Q: What is the target?

A: It is a YfcL family protein from Gammaproteobacteria. The sequence may represent just one domain.

Q: The target sequence is: MTLEQTEQIIDQFVANILANGSDDELFASGYLQGHLDLILKGSQQAQHSFEQFMQRMEQSLSDAYGKNELSQIDRKLVEHCWSELKVKIC

The starting design, an 88-residue minibinder, is: KKQAEKKIKMFKLILKKGKKPIEIILNILQSIIEKNKNKGISKKKIEKIKSLPEQIKKLGKDDSDNEDEIIDLIKKIIQILLENEEKQ

Modelled complex:
């Protein structure tokens, strides 16, 4: 999987949720998108492999969870959204 | 447009979370702006929006109730990017 292909799949996934998603899905995909947009841009500039991008995404989300920005319920929504996207890009 | 309304709702939902994850919002907005710059937006649009992300960042550091002000700035960015300006 190239990072360009990954970006296209992310864009479709987010667009579908914008069009059809519940409020919970809108929140979770938006929060996830904030991580994706930052990490993908950095990985493209650094010419990272797909595996390096994925590792950086997992680290970025882990760091955010440790800051306690989200309730446990909201964290589970984000984790679920990430798991669904991973099925499409892995 | 309806897609723009859904994006605003998404930002509102993110802001409702207890610790205002402003960096998440800024990352999304910067990506939107950069993708539009890559499509060749005008210098006029760049001038109109260039200070708005920093204003959002400053409001995010303030722990007062200012979610409506942040949303108004987000709406302004999105409206500027959607403007027709072929003649200007």
């Amino acid at each position: 999987m190239t990072l360009e292909q990954t970006e296209q799949i992310i864009d479709q996934f987010v667009a579908n949720i914008l069009a059809n998603g519940s409020d919970d899905e809108l929140f979770a995909s938006g929060y996830l998108q904030g991580h994706l947009d930052l990490i993908l841009k950095g990985s493209q500039q650094a010419q990272h492999s797909f595996e390096q991008f994925m590792q950086r995404m997992e680290q970025s989300l882990s760091d955010a969870y440790g800051k306690n920005e989200l309730s446990q319920i909201d964290r589970k929504l984000v984790e679920h959204c990430w798991s669904e996207l991973k099925v499409k890009i892995c | 447009k309806k897609q723009a309304e859904k994006k605003i709702k998404m930002f509102k939902l993110i802001l409702k979370k207890g610790k205002k994850p402003i960096e998440i919002i800024l990352n999304i907005l910067q990506s939107i702006i950069e993708k539009n710059k890559n499509k060749g937006i005008s210098k006029k649009k760049i001038e109109k929006i260039k200070s708005l992300p920093e204003q959002i960042k400053k409001l995010g550091k303030d722990d007062s109730d200012n979610e409506d002000e942040i949303i108004d700035l987000i709406k302004k960015i999105i409206q500027i990017l959607l403007e027709n300006e072929e003649k200007q």

Where do they meet?

A: On a mostly helical surface, where target L18, L26, F27 and Y31 offer hydrophobic contact, G30 and G34 leave room for close packing, and acids such as D23, D37 and D74 lie around them. The binder uses its first two helices and the loop between them. Every structure and binding outcome here comes from computation, not measurement.

Q: Each mutant is compared with the parent sequence, the best design so far. True or false: the K7E, I24F mutant is predicted to bind less tightly than the starting design.

A: True, far less tightly. Binder position 7 still touches target L18. In helix 2, F24 keeps target Y31 and H35 but loses G34, and binder K19 lets go of the target's N68–E69 loop. The ring may fit poorly against the glycine, or the added negative charge may clash with an acidic target.

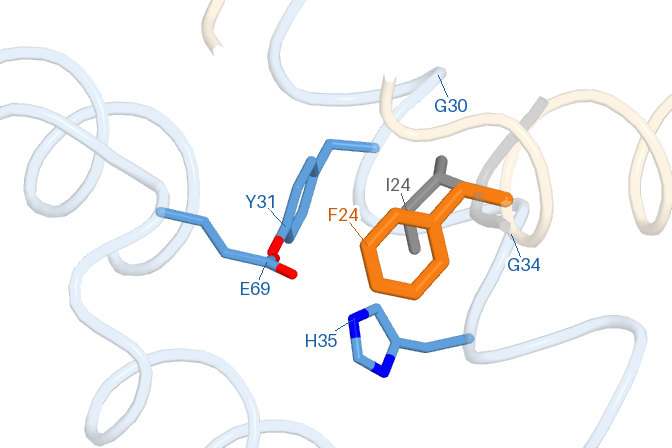
I24F near target Y31, G34 and H35, with the old side chain gray, the new one orange and target residues blue. The close-ups each come from a single predicted structure, whose polar contacts are dashed; a bond that most other predictions lack is treated as absent in the text.

Q: Do L13V and K19P render the binder less effective?

A: Yes, less effective in the prediction. In helix 1, the shorter valine keeps target D23 and F27 but no longer reaches L26. The loop proline loses lysine's hydrogen bond to the target N68 backbone and only grazes E69. Either loss could matter.

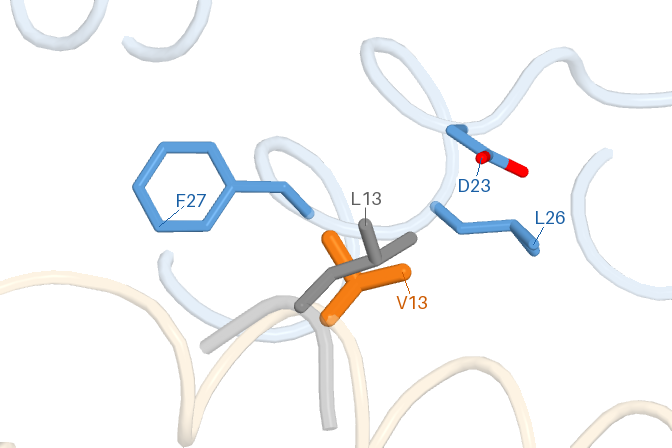
L13V with target D23, L26 and F27.

Q: Do L13N and K35E reduce predicted affinity?

A: Yes, they reduce it. Binder N13 hydrogen-bonds to the target D23 backbone but gives up leucine's packing on L26. Reversing the charge at binder 35, in helix 2, removes a salt bridge to target D11. The new hydrogen bond apparently cannot make up for the losses.

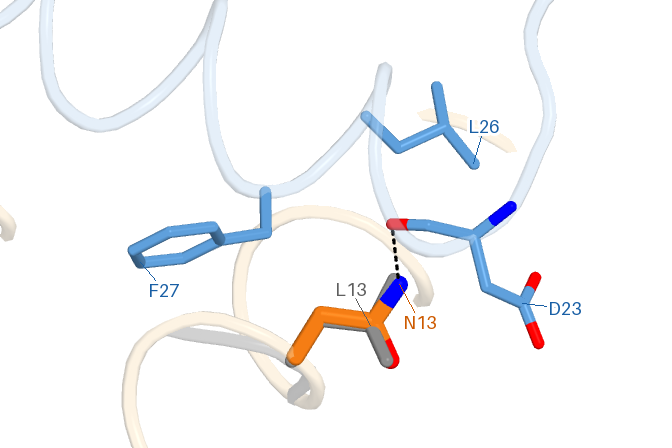
L13N beside target D23, L26 and F27.

Q: Do Q3K and K17R reduce binding?

A: No, they increase predicted binding, and this mutant becomes the parent sequence. Binder position 3 goes from brushing target L18 to no lasting contact. Further along helix 1, R17 loses target L70 but keeps F27 and the D74 salt bridge, and adds another to D24. Arginine's broad charged group can span two acids, which may help here, though its effect is not separated from that of Q3K.

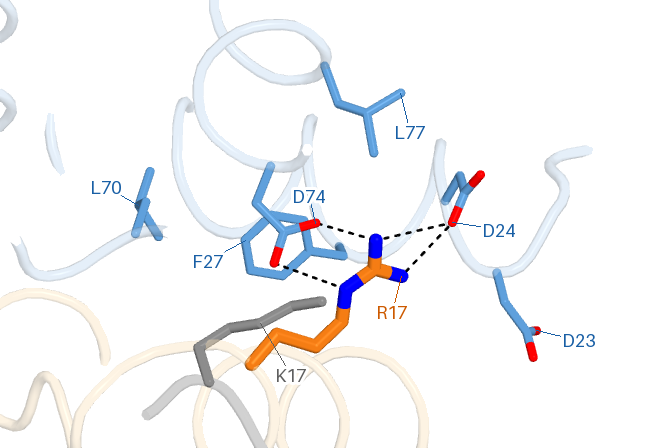
K17R among target D24, F27, L70 and D74.

Q: Does the I14L, P21F, K48R mutant retain, exceed or fall short of the parent's binding?

A: It is predicted to exceed it, so all three replacements carry forward into a new parent. Binder I14 touched only target G30, whereas L14 also reaches F27 and Y31. In the loop, P21 merely grazed target E69, while F21 rests against Y31, E69 and L70. Binder K20 gains a hydrogen bond to the target E69 backbone, although R17 loses its D24 bridge. Position 48, in helix 3, stays off the target. Fuller hydrophobic coverage around target Y31 is the likely benefit.

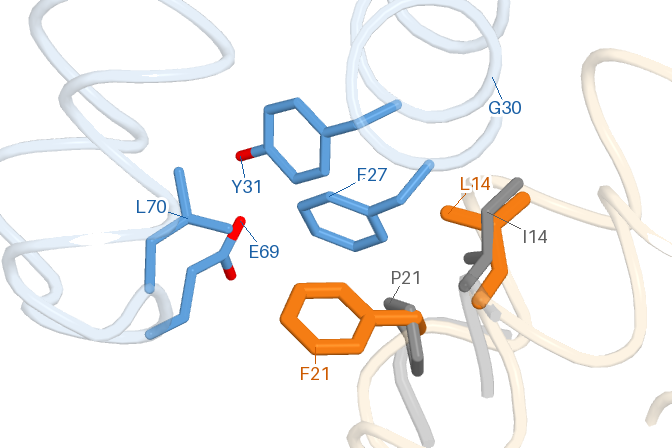
I14L and P21F with target F27, G30, Y31, E69 and L70.

Q: Do R17K and Q88N weaken binding?

A: No, predicted binding looks unaffected, and the parent stays. Like arginine, lysine lies against target F27 and pairs with D74, while the binder's terminal residue 88 makes no stable contact. In this parent, either positive side chain seems to serve at 17.

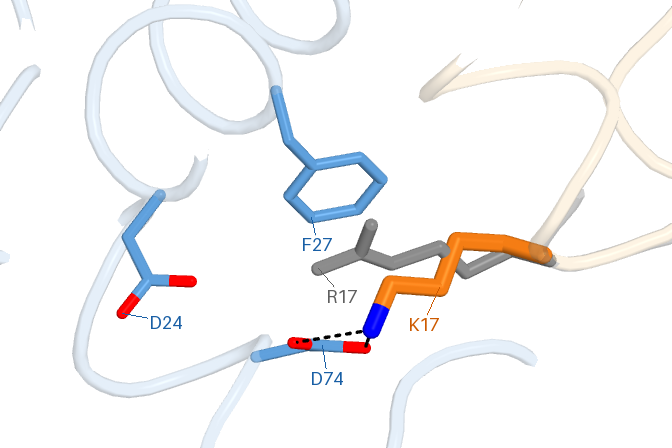
R17K near target D24, F27 and D74.

Q: True or false: the R17K, K20P, I33L mutant binds less tightly than the parent.

A: True, according to the model. Binder K17 again holds target F27 and D74, and position 33 stays off the interface. P20 still touches target E69 but loses the hydrogen bond to its backbone. Since R17K was tolerated before, suspicion falls on proline, which cannot donate a hydrogen bond and stiffens the loop, though I33L may contribute.

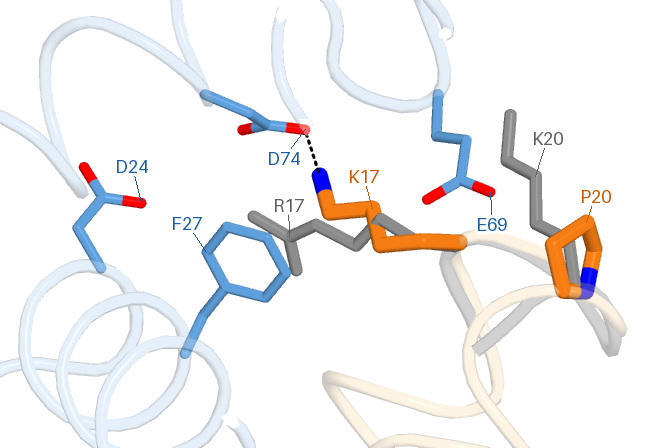
R17K and K20P with target F27, E69 and D74.

Q: Do I28V and Q88N make the binder less effective?

A: No, it is predicted to be about equally effective, and neither is kept. In helix 2, the smaller V28 retains target Q33 but loses G30 and G34, while residue 88 remains uninvolved. Those glycine contacts from position 28 appear dispensable.

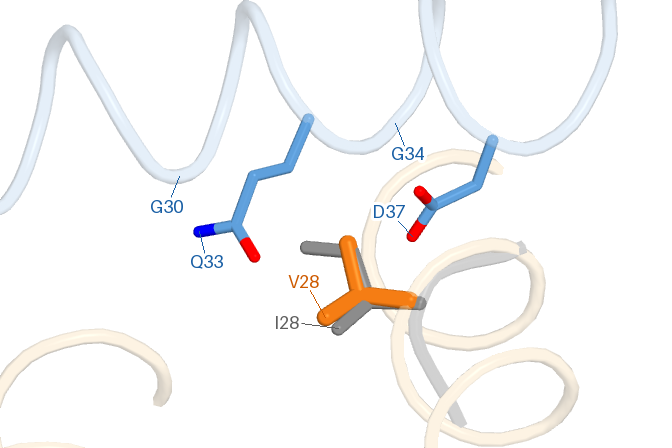
I28V facing target G30, Q33 and G34.

Q: Do L14D and I24L lower the binder's affinity?

A: Yes, predicted affinity drops sharply. Binder L24 keeps target Y31 and G34 and adds H35, but D14 hardly reaches the F27, G30 and Y31 patch that leucine covered. Putting a short, charged side chain on that hydrophobic surface is the likelier cause.

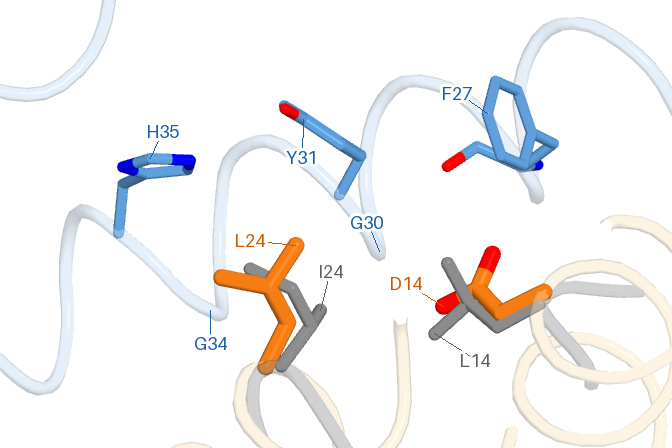
L14D and I24L against target F27, G30, Y31, G34 and H35.

Q: Do K6R and S31L reduce binding to the target?

A: Yes, they reduce computed binding. In helix 1, R6 keeps lysine's packing and backbone hydrogen bond at target L18, and trades the bond to A19 for one to G21. In helix 2, L31 touches target D37 but cannot hydrogen-bond to it as serine did. Leaving that acid beside a greasy side chain may be the cost.

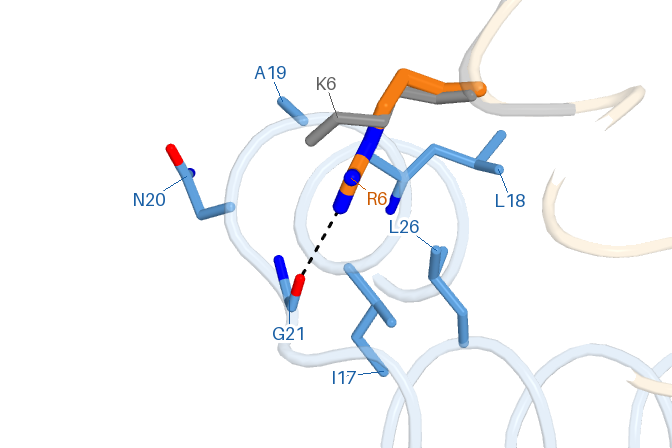
K6R near target L18, A19 and G21.

Q: Does the K6E, R17Q mutant retain, exceed or fall short of the parent's binding?

A: It falls far short in the prediction, and the binder sits differently. Position 6 loses its hydrogen bonds to the target L18 and A19 backbone and ends up near D74, a like charge. Binder Q17 leaves target F27 and D74 and only skims Y31 and H35. Removing two positive charges and adding a negative one probably suits this acidic surface poorly.

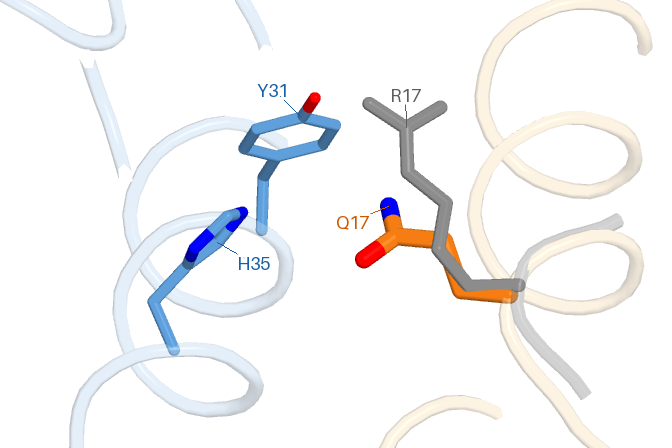
R17Q near target Y31 and H35, with the old binder laid onto the new pose.

Q: Do K7T, N36Q and Q79S weaken binding?

A: No, modelled binding is about the same, and the parent stands. Threonine only brushes target L18, as lysine did, and binder positions 36 and 79 have no lasting target contact before or after. A positive charge at binder 7 seems unnecessary.

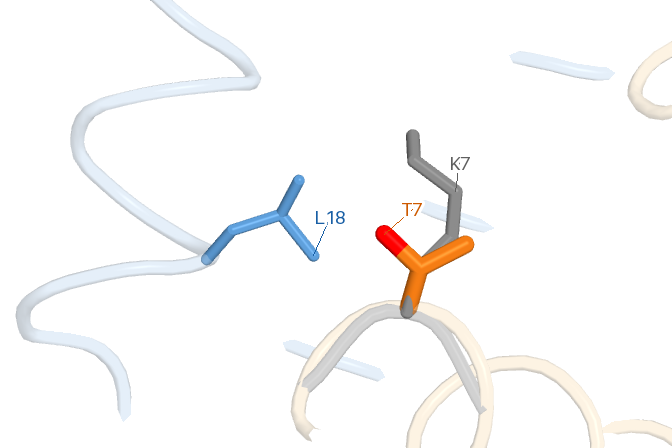
K7T beside target L18.

Q: True or false: the R17L, F21E mutant binds less tightly than the parent.

A: True, far less tightly by prediction, and in a different pose. Binder L17 loses target F27 and the D74 salt bridge, making only glancing contacts around Y31. Binder E21 abandons the ring's place on target Y31, E69 and L70 and lands against the like-charged D37. A charge pair and a hydrophobic contact vanish together, so neither can be blamed alone.

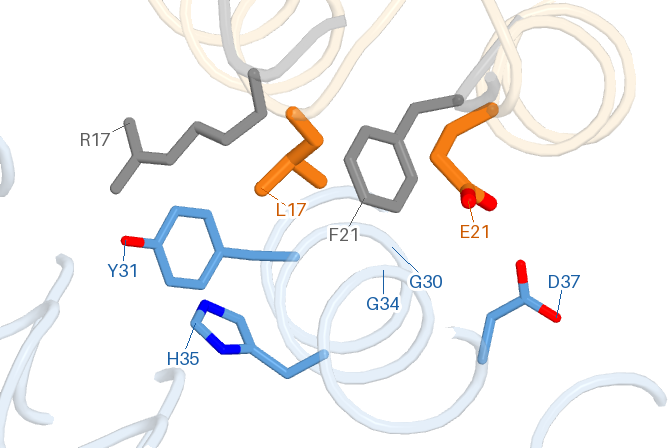
R17L and F21E near target Y31, H35 and D37, with the old binder laid onto the new pose.

Q: Do I28V, Q30D and E34N render the binder less effective?

A: No, it is expected to be about as effective, so the parent remains. Binder V28 again keeps only target Q33. Binder positions 30 and 34 previously had no steady partner; now D30 forms a salt bridge with target K41, which N34 grazes. Such an outlying charge pair may add little because water competes for both partners.

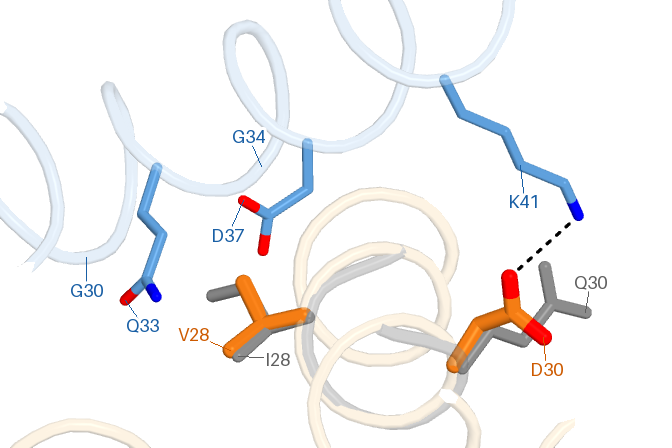
I28V and Q30D with target G30, Q33, G34 and K41.

Q: Do L13D and F21Y reduce affinity?

A: Yes, predicted affinity is greatly reduced, and no reliable pose emerges, so the new contacts are unknown. Binder L13 lay against target D23 and L26, where aspartate would remove hydrophobic packing and face another acid. That seems more disruptive than adding a hydroxyl to binder F21, but the two are not tested apart.

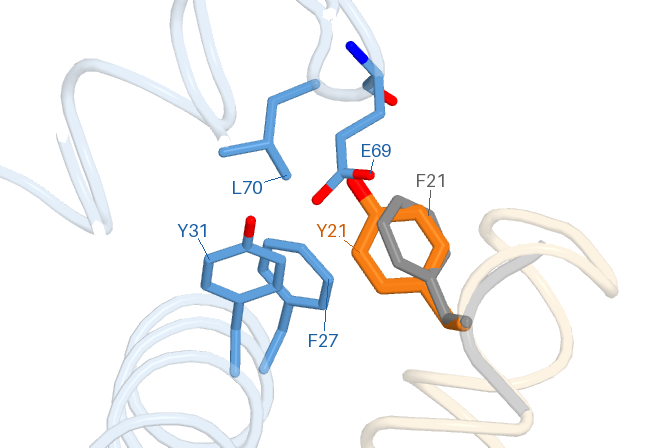
F21Y near target Y31, E69 and L70, with the mutant laid onto the parent's pose.

Q: Do K6R, K9M and L14K reduce binding?

A: Yes, predicted binding falls steeply, and the model cannot place the binder with confidence. Judging from the parent, methionine would remove binder K9's salt bridge to target D23, and K14 would put a charge on the F27 and Y31 patch. Arginine might also alter position 6's backbone hydrogen bonds. Their separate effects are unresolved.

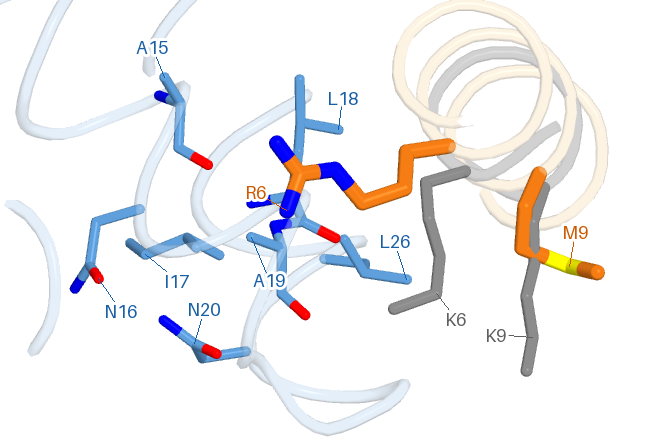
K6R and K9M near target L18, A19 and L26, with the mutant laid onto the parent's pose.

Q: Which design is best overall?

A: The one carrying Q3K, I14L, K17R, P21F and K48R. It is predicted to bind far better than the start, with a confidently modelled interface.

Its sequence is: KKKAEKKIKMFKLLLKRGKKFIEIILNILQSIIEKNKNKGISKKKIERIKSLPEQIKKLGKDDSDNEDEIIDLIKKIIQILLENEEKQ

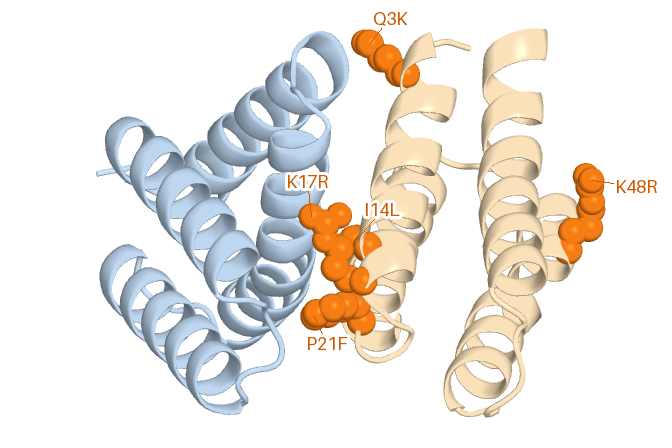
The whole final complex, with the target pale blue, the binder pale orange and side chains that differ from the start as orange spheres.

Q: What does this target want from a binder?

A: The predictions favor a hydrophobic center: binder M10, L13, L14, F21 and I24 covering target L26, F27, G30, Y31 and G34. Around it they favor positive side chains, with binder K6 at the target L18 and A19 backbone, K9 at D23, arginine or lysine 17 at D74, and K35 at E7 and D11. Binder K20, N27 and S31 supply hydrogen bonds to target E69, G34 and D37. Valine is tolerated at binder 28, and threonine at 7.

Since every mutant combines replacements, the warnings are inferences. The predictions argue against shrinking binder L13, putting charges at 13, 14 or 21, and placing an aromatic ring at 24. They also disfavor prolines at 19 or 20, leucine at 31, and giving up the positive charges that face the target's acids.